# Reading an antibody interface on a YraN family protein

An aspartate on a strand, with two arginines nearby, marks this site on the YraN family protein from Gleimia hominis. The binder is an antibody Fv. All structures and outcomes here come from computed predictions, not from measurements.

Target sequence: MKRTCYALGRAGEDAAANYLRDTLGWRILERNYKRKHCELDIVADDGTQLVVVEVRTRRGSTCGTALESVTEAKLNRLHRGAHQWRCERGVNRGYRVDLLTVSVRGSRADLQLHRGIV

Starting design: VH: QVQLQQPGTELVNPGASLKMSCKTSGYTFTNFHMHWVKQTPGQGLEWIGAIDPVNGKTSYSQKFKGKATLTTDTSSSTAYMQLSSLTSEDSAVYYCARRLGTGLGYWGQGTSVTVSS VL: QIVLTQSPSSLAVSVGEKVTLSCKSSQSLLDEYINDNYLAWYQQKSGRSPKLLLHWGSERHSGVPDRFTGSGSGTDFTLTISSVKAEDLAVYYCQQTYDKASTFGGGTKLEIK

Modelled complex:
Amino acid sequence: MKRTCYALGRAGEDAAANYLRDTLGWRILERNYKRKHCELDIVADDGTQLVVVEVRTRRGSTCGTALESVTEAKLNRLHRGAHQWRCERGVNRGYRVDLLTVSVRGSRADLQLHRGIV
Amino acid sequence: QVQLQQPGTELVNPGASLKMSCKTSGYTFTNFHMHWVKQTPGQGLEWIGAIDPVNGKTSYSQKFKGKATLTTDTSSSTAYMQLSSLTSEDSAVYYCARRLGTGLGYWGQGTSVTVSS
Amino acid sequence: QIVLTQSPSSLAVSVGEKVTLSCKSSQSLLDEYINDNYLAWYQQKSGRSPKLLLHWGSERHSGVPDRFTGSGSGTDFTLTISSVKAEDLAVYYCQQTYDKASTFGGGTKLEIK
Repeated sequence: MKRTCYALGRAGEDAAANYLRDTLGWRILERNYKRKHCELDIVADDGTQLVVVEVRTRRGSTCGTALESVTEAKLNRLHRGAHQWRCERGVNRGYRVDLLTVSVRGSRADLQLHRGIV
Repeated sequence: QVQLQQPGTELVNPGASLKMSCKTSGYTFTNFHMHWVKQTPGQGLEWIGAIDPVNGKTSYSQKFKGKATLTTDTSSSTAYMQLSSLTSEDSAVYYCARRLGTGLGYWGQGTSVTVSS
Repeated sequence: QIVLTQSPSSLAVSVGEKVTLSCKSSQSLLDEYINDNYLAWYQQKSGRSPKLLLHWGSERHSGVPDRFTGSGSGTDFTLTISSVKAEDLAVYYCQQTYDKASTFGGGTKLEIK
């Protein structure tokens, strides 16, 4: 149970990174940035600006149920994480927050990018 | 299949305004910036500007500020460019092009604009 | 604004020859953190829309033959066609997207002898 749920989340994040890089042509700058009060799933560059990508993975549901809203509290944590990441890396660039949903059905994954959820 | 459809030709009078369309299909419209490019016959490519369809933010070449206005209609997956106060110097082919990474991955066939002298 | 200077302005080569086209930028297009360049290359055949060849300086767009390669970084960039085919007759452009206001180079016209 725990191992299966953890493995699904990790596979979803790998699928997300591959999609961003291979399909959208983005550069992945960092994955799984963790600090005491924040986590960033993916930090990328879409060729225009920095993008903090929140990845959400689910199994067995329709692809349409991936519209779970990112809460205001989660958005605040993402913004704090982005600020800390930029300070630590010496990056002075604007960014946006995107949601990338990964819906897994059998051996297939359906990915949907929701740009600019902030 | 990604497609950007533009009207083929426009004949306009000097001093008029022209709003041209770029209707898209085959991808999620809001996931990519839309760019516009001018090409005068026998000349190179000139970047006009770009628009982010999520929030409507635009960037313009300094030459085209006040000349071009970029908008989108997300419900129809269509980008628009309006050119104001047309002169013969505006006679050109105008392309819409969808961003991909650091480049423009997909292009419309272009709208040929002729401003009568 | 960032000026891109392409050279030569034109050239004519035989099928099978190696071609090297230059794009020089008035400012560095390298983002030092990501260690990558905000530059793209295009091919435009007469009467047609431009076609993306490379982005990120050297990454081929889907469907672009591997005889097209990009190299260089910062201010100096090169497009190489390792063995020119008759179908490569075109004008080639570079574009920077480093600045908020993008610009194109003046183009290089490649003719086949």

Binder residues carry HC (heavy chain) or LC (light chain), and unprefixed residues belong to the target. Numbering is sequential along each chain, making that aspartate D45.

## CDR-H3 and the target helix

Trial 1 makes HC L100H, replacing a leucine that rests against L24. What HC L100H does, basically, is boost predicted binding. The histidine still touches L24, adds T23 and G25, and hydrogen-bonds to the T23 backbone. A ring that both packs and donates a hydrogen bond probably suits the end of a helix, where carbonyls are exposed. This becomes the running best.

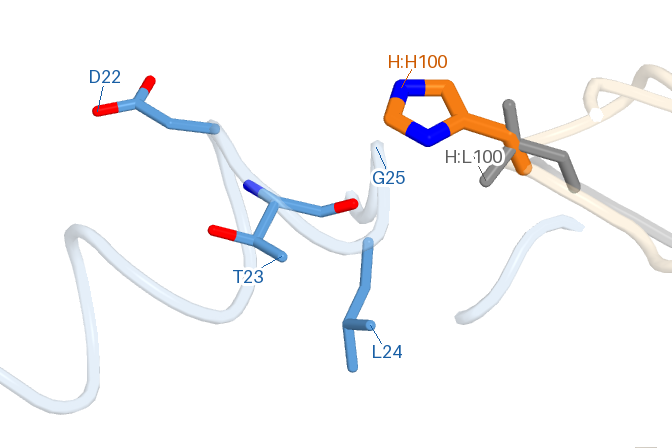
HC L100H beside T23, L24 and G25, with the old side chain gray, the new one orange and the target blue. Throughout, dashed lines are the polar contacts of just the one model drawn; the discussion ignores those that don't recur across predictions.

## CDR-H1 and the light-chain loops

Trial 2 combines HC N31R, LC D31W and LC D36N. The asparagine hydrogen-bonds with L113 and R115, while LC D31 and LC D36 form salt bridges with R93 and R27, respectively. The trio: no real change in predicted binding. The arginine lies against Q112 and L113, the tryptophan covers L50, V91 and R93, and LC N36 hydrogen-bonds to R27 and D45. Gains may offset losses, and the running best stands.

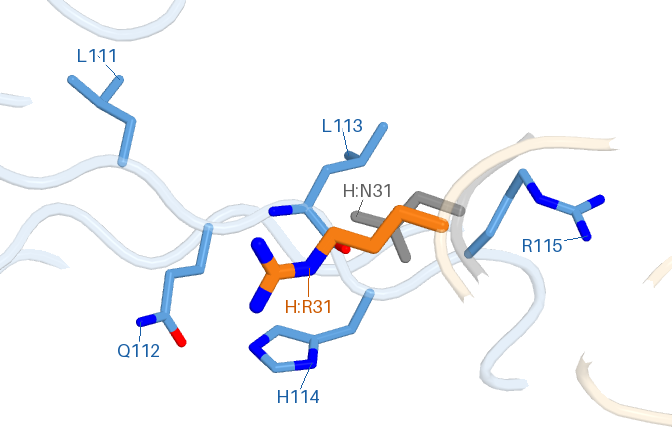
HC N31R beside Q112, L113 and R115.

Trial 3 pairs HC N31Q, at that same asparagine, with LC W56E. The tryptophan hydrogen-bonds to the G25 backbone and spreads over R27, D45 and G47. On a quick pass, the pair seems to hurt predicted binding badly. The variant cannot be placed reliably and is dropped. Trading a broad ring for a negative charge near D45 is a plausible cause, but neither change is tested alone.

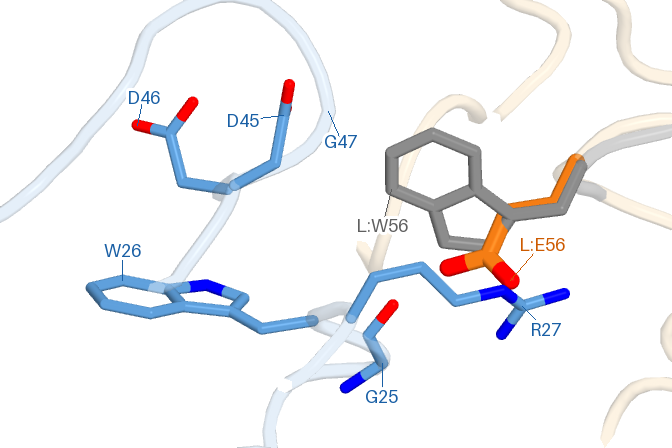
LC W56E laid onto the earlier design's pose, near G25, R27, D45 and G47.

Trial 4 makes LC D36L, replacing the aspartate paired with R27. What this does is leave predicted binding about as it was, so it is not kept. The leucine leans on R27 and D45, suggesting that packing can stand in for this salt bridge.

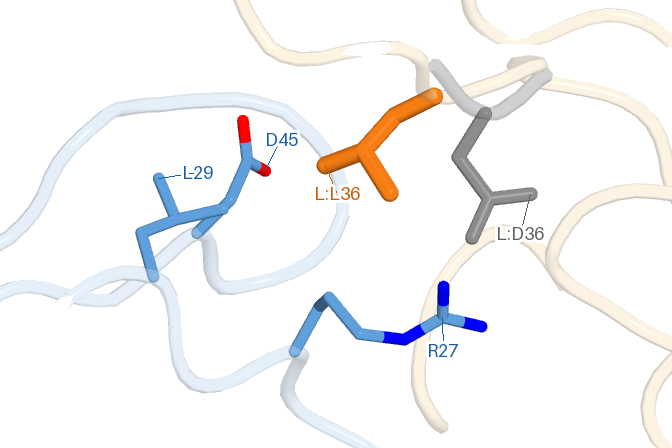
LC D36L beside R27, L29 and D45.

Trial 5 makes LC Y38A. The tyrosine hydrogen-bonds to D45 and R93 and sits against D45 and G47. LC Y38A: a far worse predicted binder, and it is discarded. No dependable pose emerges, probably because alanine supplies neither the ring nor the bridging hydroxyl.

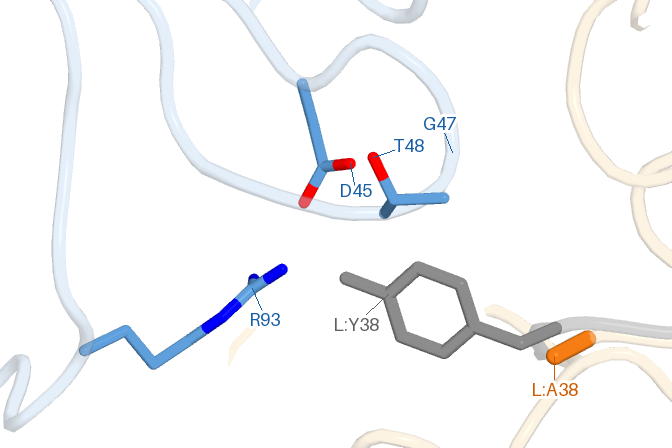
LC Y38A beside D45, G47 and R93.

Trial 6 makes LC Y33S, at a tyrosine touching W85, R89 and V91. At a glance, LC Y33S seems to help predicted binding, and it joins the running best. The serine touches only V91, while LC I34 gains contact with D45. Less bulk may let the loop settle, though the contacts do not clearly explain the gain.

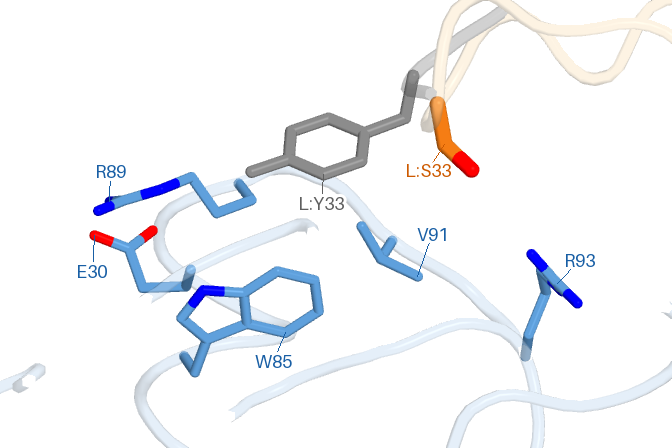
LC Y33S beside W85, R89 and V91.

## Around the D46–T48 loop

Trial 7 combines HC R99Q, LC D36L and LC L39F. In the running best, the arginine rests on T48, the aspartate pairs with R27, and LC L39 has no lasting target contact. What the set does is boost predicted binding, and all three changes carry forward. The glutamine hydrogen-bonds to the D46 backbone, LC L36 meets R27, L29 and D45, and the phenylalanine makes no consistent contact. Elsewhere, HC N31 loses its hydrogen bonds. The fit around this loop may improve, but no single change earns the credit, and LC D36L alone is neutral in trial 4.

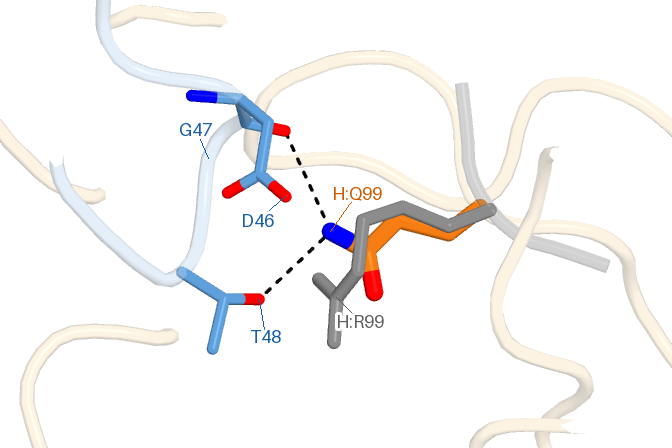
HC R99Q beside D46, G47 and T48.

## The R115 and V91 flanks

Trial 8 makes HC D52W, replacing a CDR-H2 aspartate that forms a salt bridge with R115. HC D52W: a worse predicted binder, so the aspartate stays. The tryptophan lies against R96 and R115, but that packing apparently cannot repay the lost charge pairing.

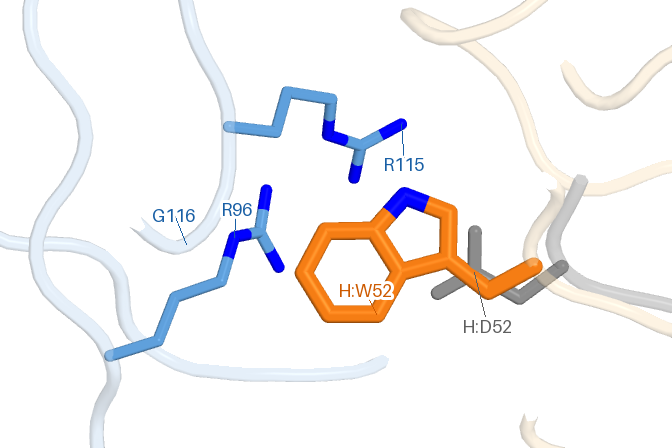
HC D52W beside R96, R115 and G116.

Trial 9 pairs HC V54F with LC I34T. The valine touches R115 and the isoleucine L29. On a quick reading, the pair seems to help predicted binding, and it enters the running best. The phenylalanine spans R115 and G116, the threonine reaches L29 and V91, and HC N31 regains its bond to L113, though HC Q99 loses its bond to D46. Wider packing at either position could be responsible.

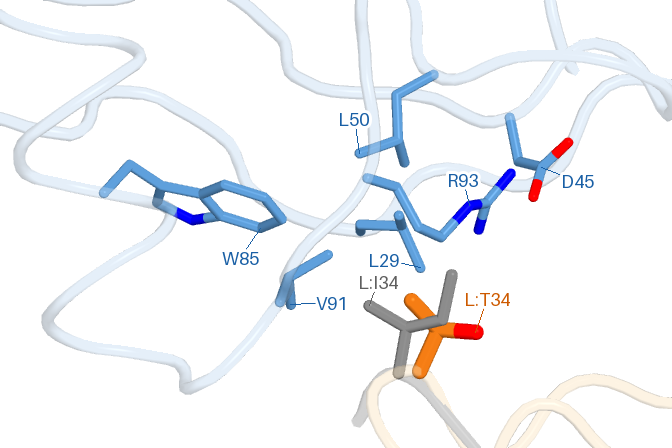
LC I34T beside L29, D45 and V91.

Trial 10 makes HC F32V and HC F54L. The first ring contacts L24, the second R115 and G116. What these do, basically, is leave predicted binding about level, and neither is kept. The valine only grazes L24 and R115, and the leucine retains R115. New hydrogen bonds from HC T30 and HC N31 to R115, and from HC R98 to T23, may compensate.

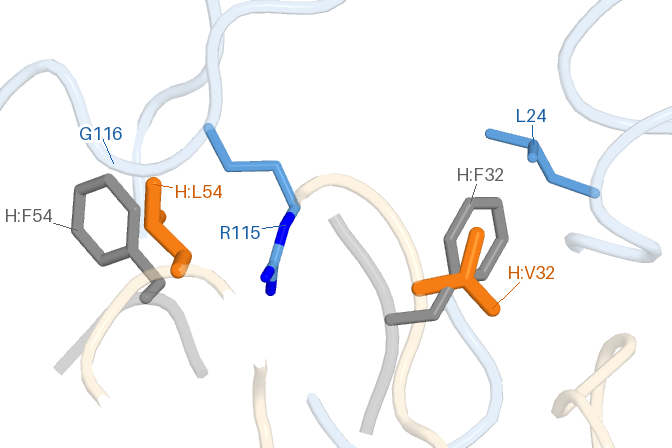
HC F32V and HC F54L with L24, R115 and G116.

## CDR-L1 over D45 and V91

Trial 11 makes LC Y38E, returning to the tyrosine between D45 and R93. LC Y38E: a worse predicted binder, and it is set aside. The glutamate loses the tyrosine's contacts and puts a negative charge near D45, which probably repels it.

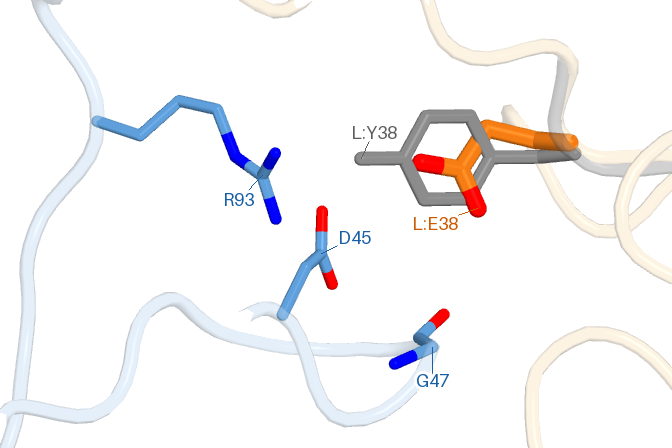
LC Y38E beside D45, G47 and R93.

Trial 12 makes LC S33V, where the serine touches V91. At first pass, the change seems neutral for predicted binding, so serine stays. Valine also meets V91, while LC T34 slips off V91 and LC L36 off L29. Extra hydrophobicity here appears to buy nothing.

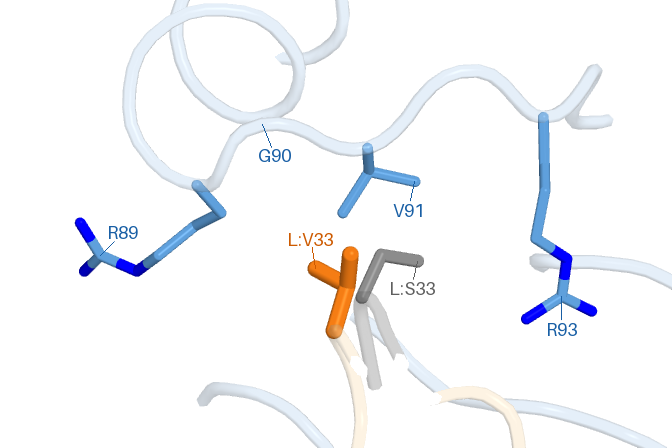
LC S33V beside R89, G90 and V91.

Trial 13 combines HC F54V with LC Y38L, replacing the ring on R115 and G116 and the tyrosine bonded to D45 and R93. What the pair does is sharply reduce predicted binding, and it is dropped. The valine keeps only R115, and the leucine finds no stable contact. Losing the tyrosine likely matters, given trials 5 and 11, but the heavy-chain reversal may contribute.

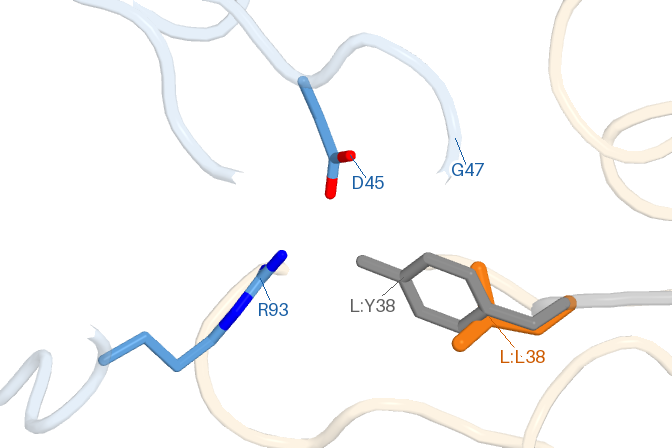
LC Y38L beside D45, G47 and R93.

## The heavy-chain loops and CDR-L1

Trial 14 makes HC D52F, again at the aspartate paired with R115. HC D52F: a worse predicted binder, leaving the running best in place. The ring rests on R115 but, like tryptophan, offers no countercharge, which is the likely cost.

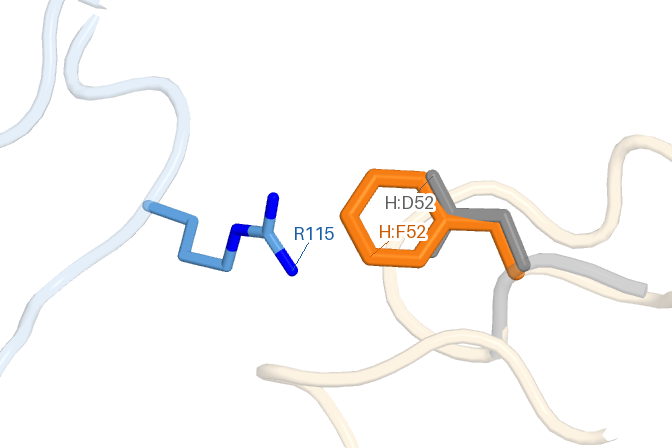
HC D52F beside R115.

Trial 15 combines HC F32E, HC G101K and LC L36E. The phenylalanine touches L24, the glycine brushes L24, G25, D46 and G47, and the leucine meets R27, L29 and D45. On a quick look, the set seems to hurt predicted binding severely. It yields no trustworthy pose and is discarded. Lysine may crowd the glycine's space, and the glutamates may be costly to bury, but these effects cannot be separated.

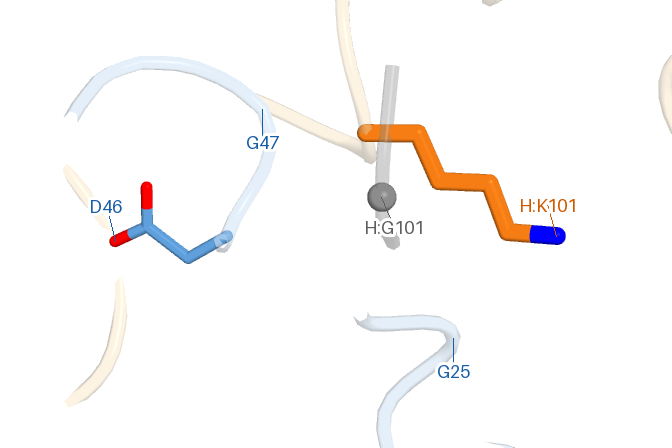
HC G101K beside G25, D46 and G47.

Trial 16 makes LC S33A, at the serine against V91. What this does is leave predicted binding much as it was, so serine remains. Alanine keeps the V91 contact, suggesting that the hydroxyl is dispensable.

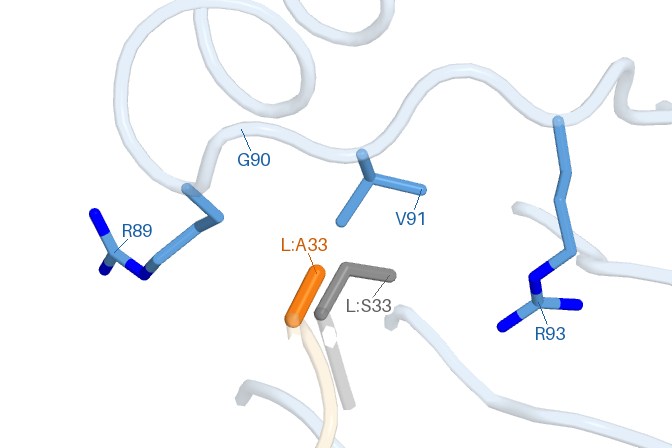
LC S33A beside R89, G90 and V91.

## The whole interface

The overall best is the design from trial 9, predicted to bind far better than the start. It carries HC V54F, HC R99Q and HC L100H, with LC Y33S, LC I34T, LC D36L and LC L39F.

Final design: VH: QVQLQQPGTELVNPGASLKMSCKTSGYTFTNFHMHWVKQTPGQGLEWIGAIDPFNGKTSYSQKFKGKATLTTDTSSSTAYMQLSSLTSEDSAVYYCARQHGTGLGYWGQGTSVTVSS VL: QIVLTQSPSSLAVSVGEKVTLSCKSSQSLLDESTNLNYFAWYQQKSGRSPKLLLHWGSERHSGVPDRFTGSGSGTDFTLTISSVKAEDLAVYYCQQTYDKASTFGGGTKLEIK

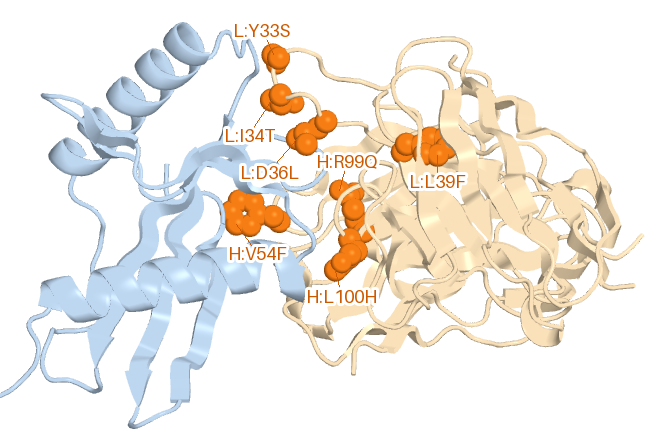
The final complex, with the target pale blue, the binder pale orange and the changed side chains as orange spheres.

The predictions favor a tyrosine at LC 38 bridging D45 and R93, an aspartate at HC 52 facing R115, and a histidine at HC 100 against the helix end. Tryptophan at LC 56 also appears to carry the interface, though it is changed only in a pair.

At LC 33 they favor a small side chain, with serine, alanine and valine about equal. LC 36 accepts aspartate, asparagine or leucine. Glutamine at HC 99, phenylalanine at HC 54 and LC 39, and threonine at LC 34 have support only within their combinations.

The predictions disfavor replacing LC Y38, trading the HC D52 salt bridge for aromatic bulk, and adding charges together at HC 32, HC 101 and LC 36.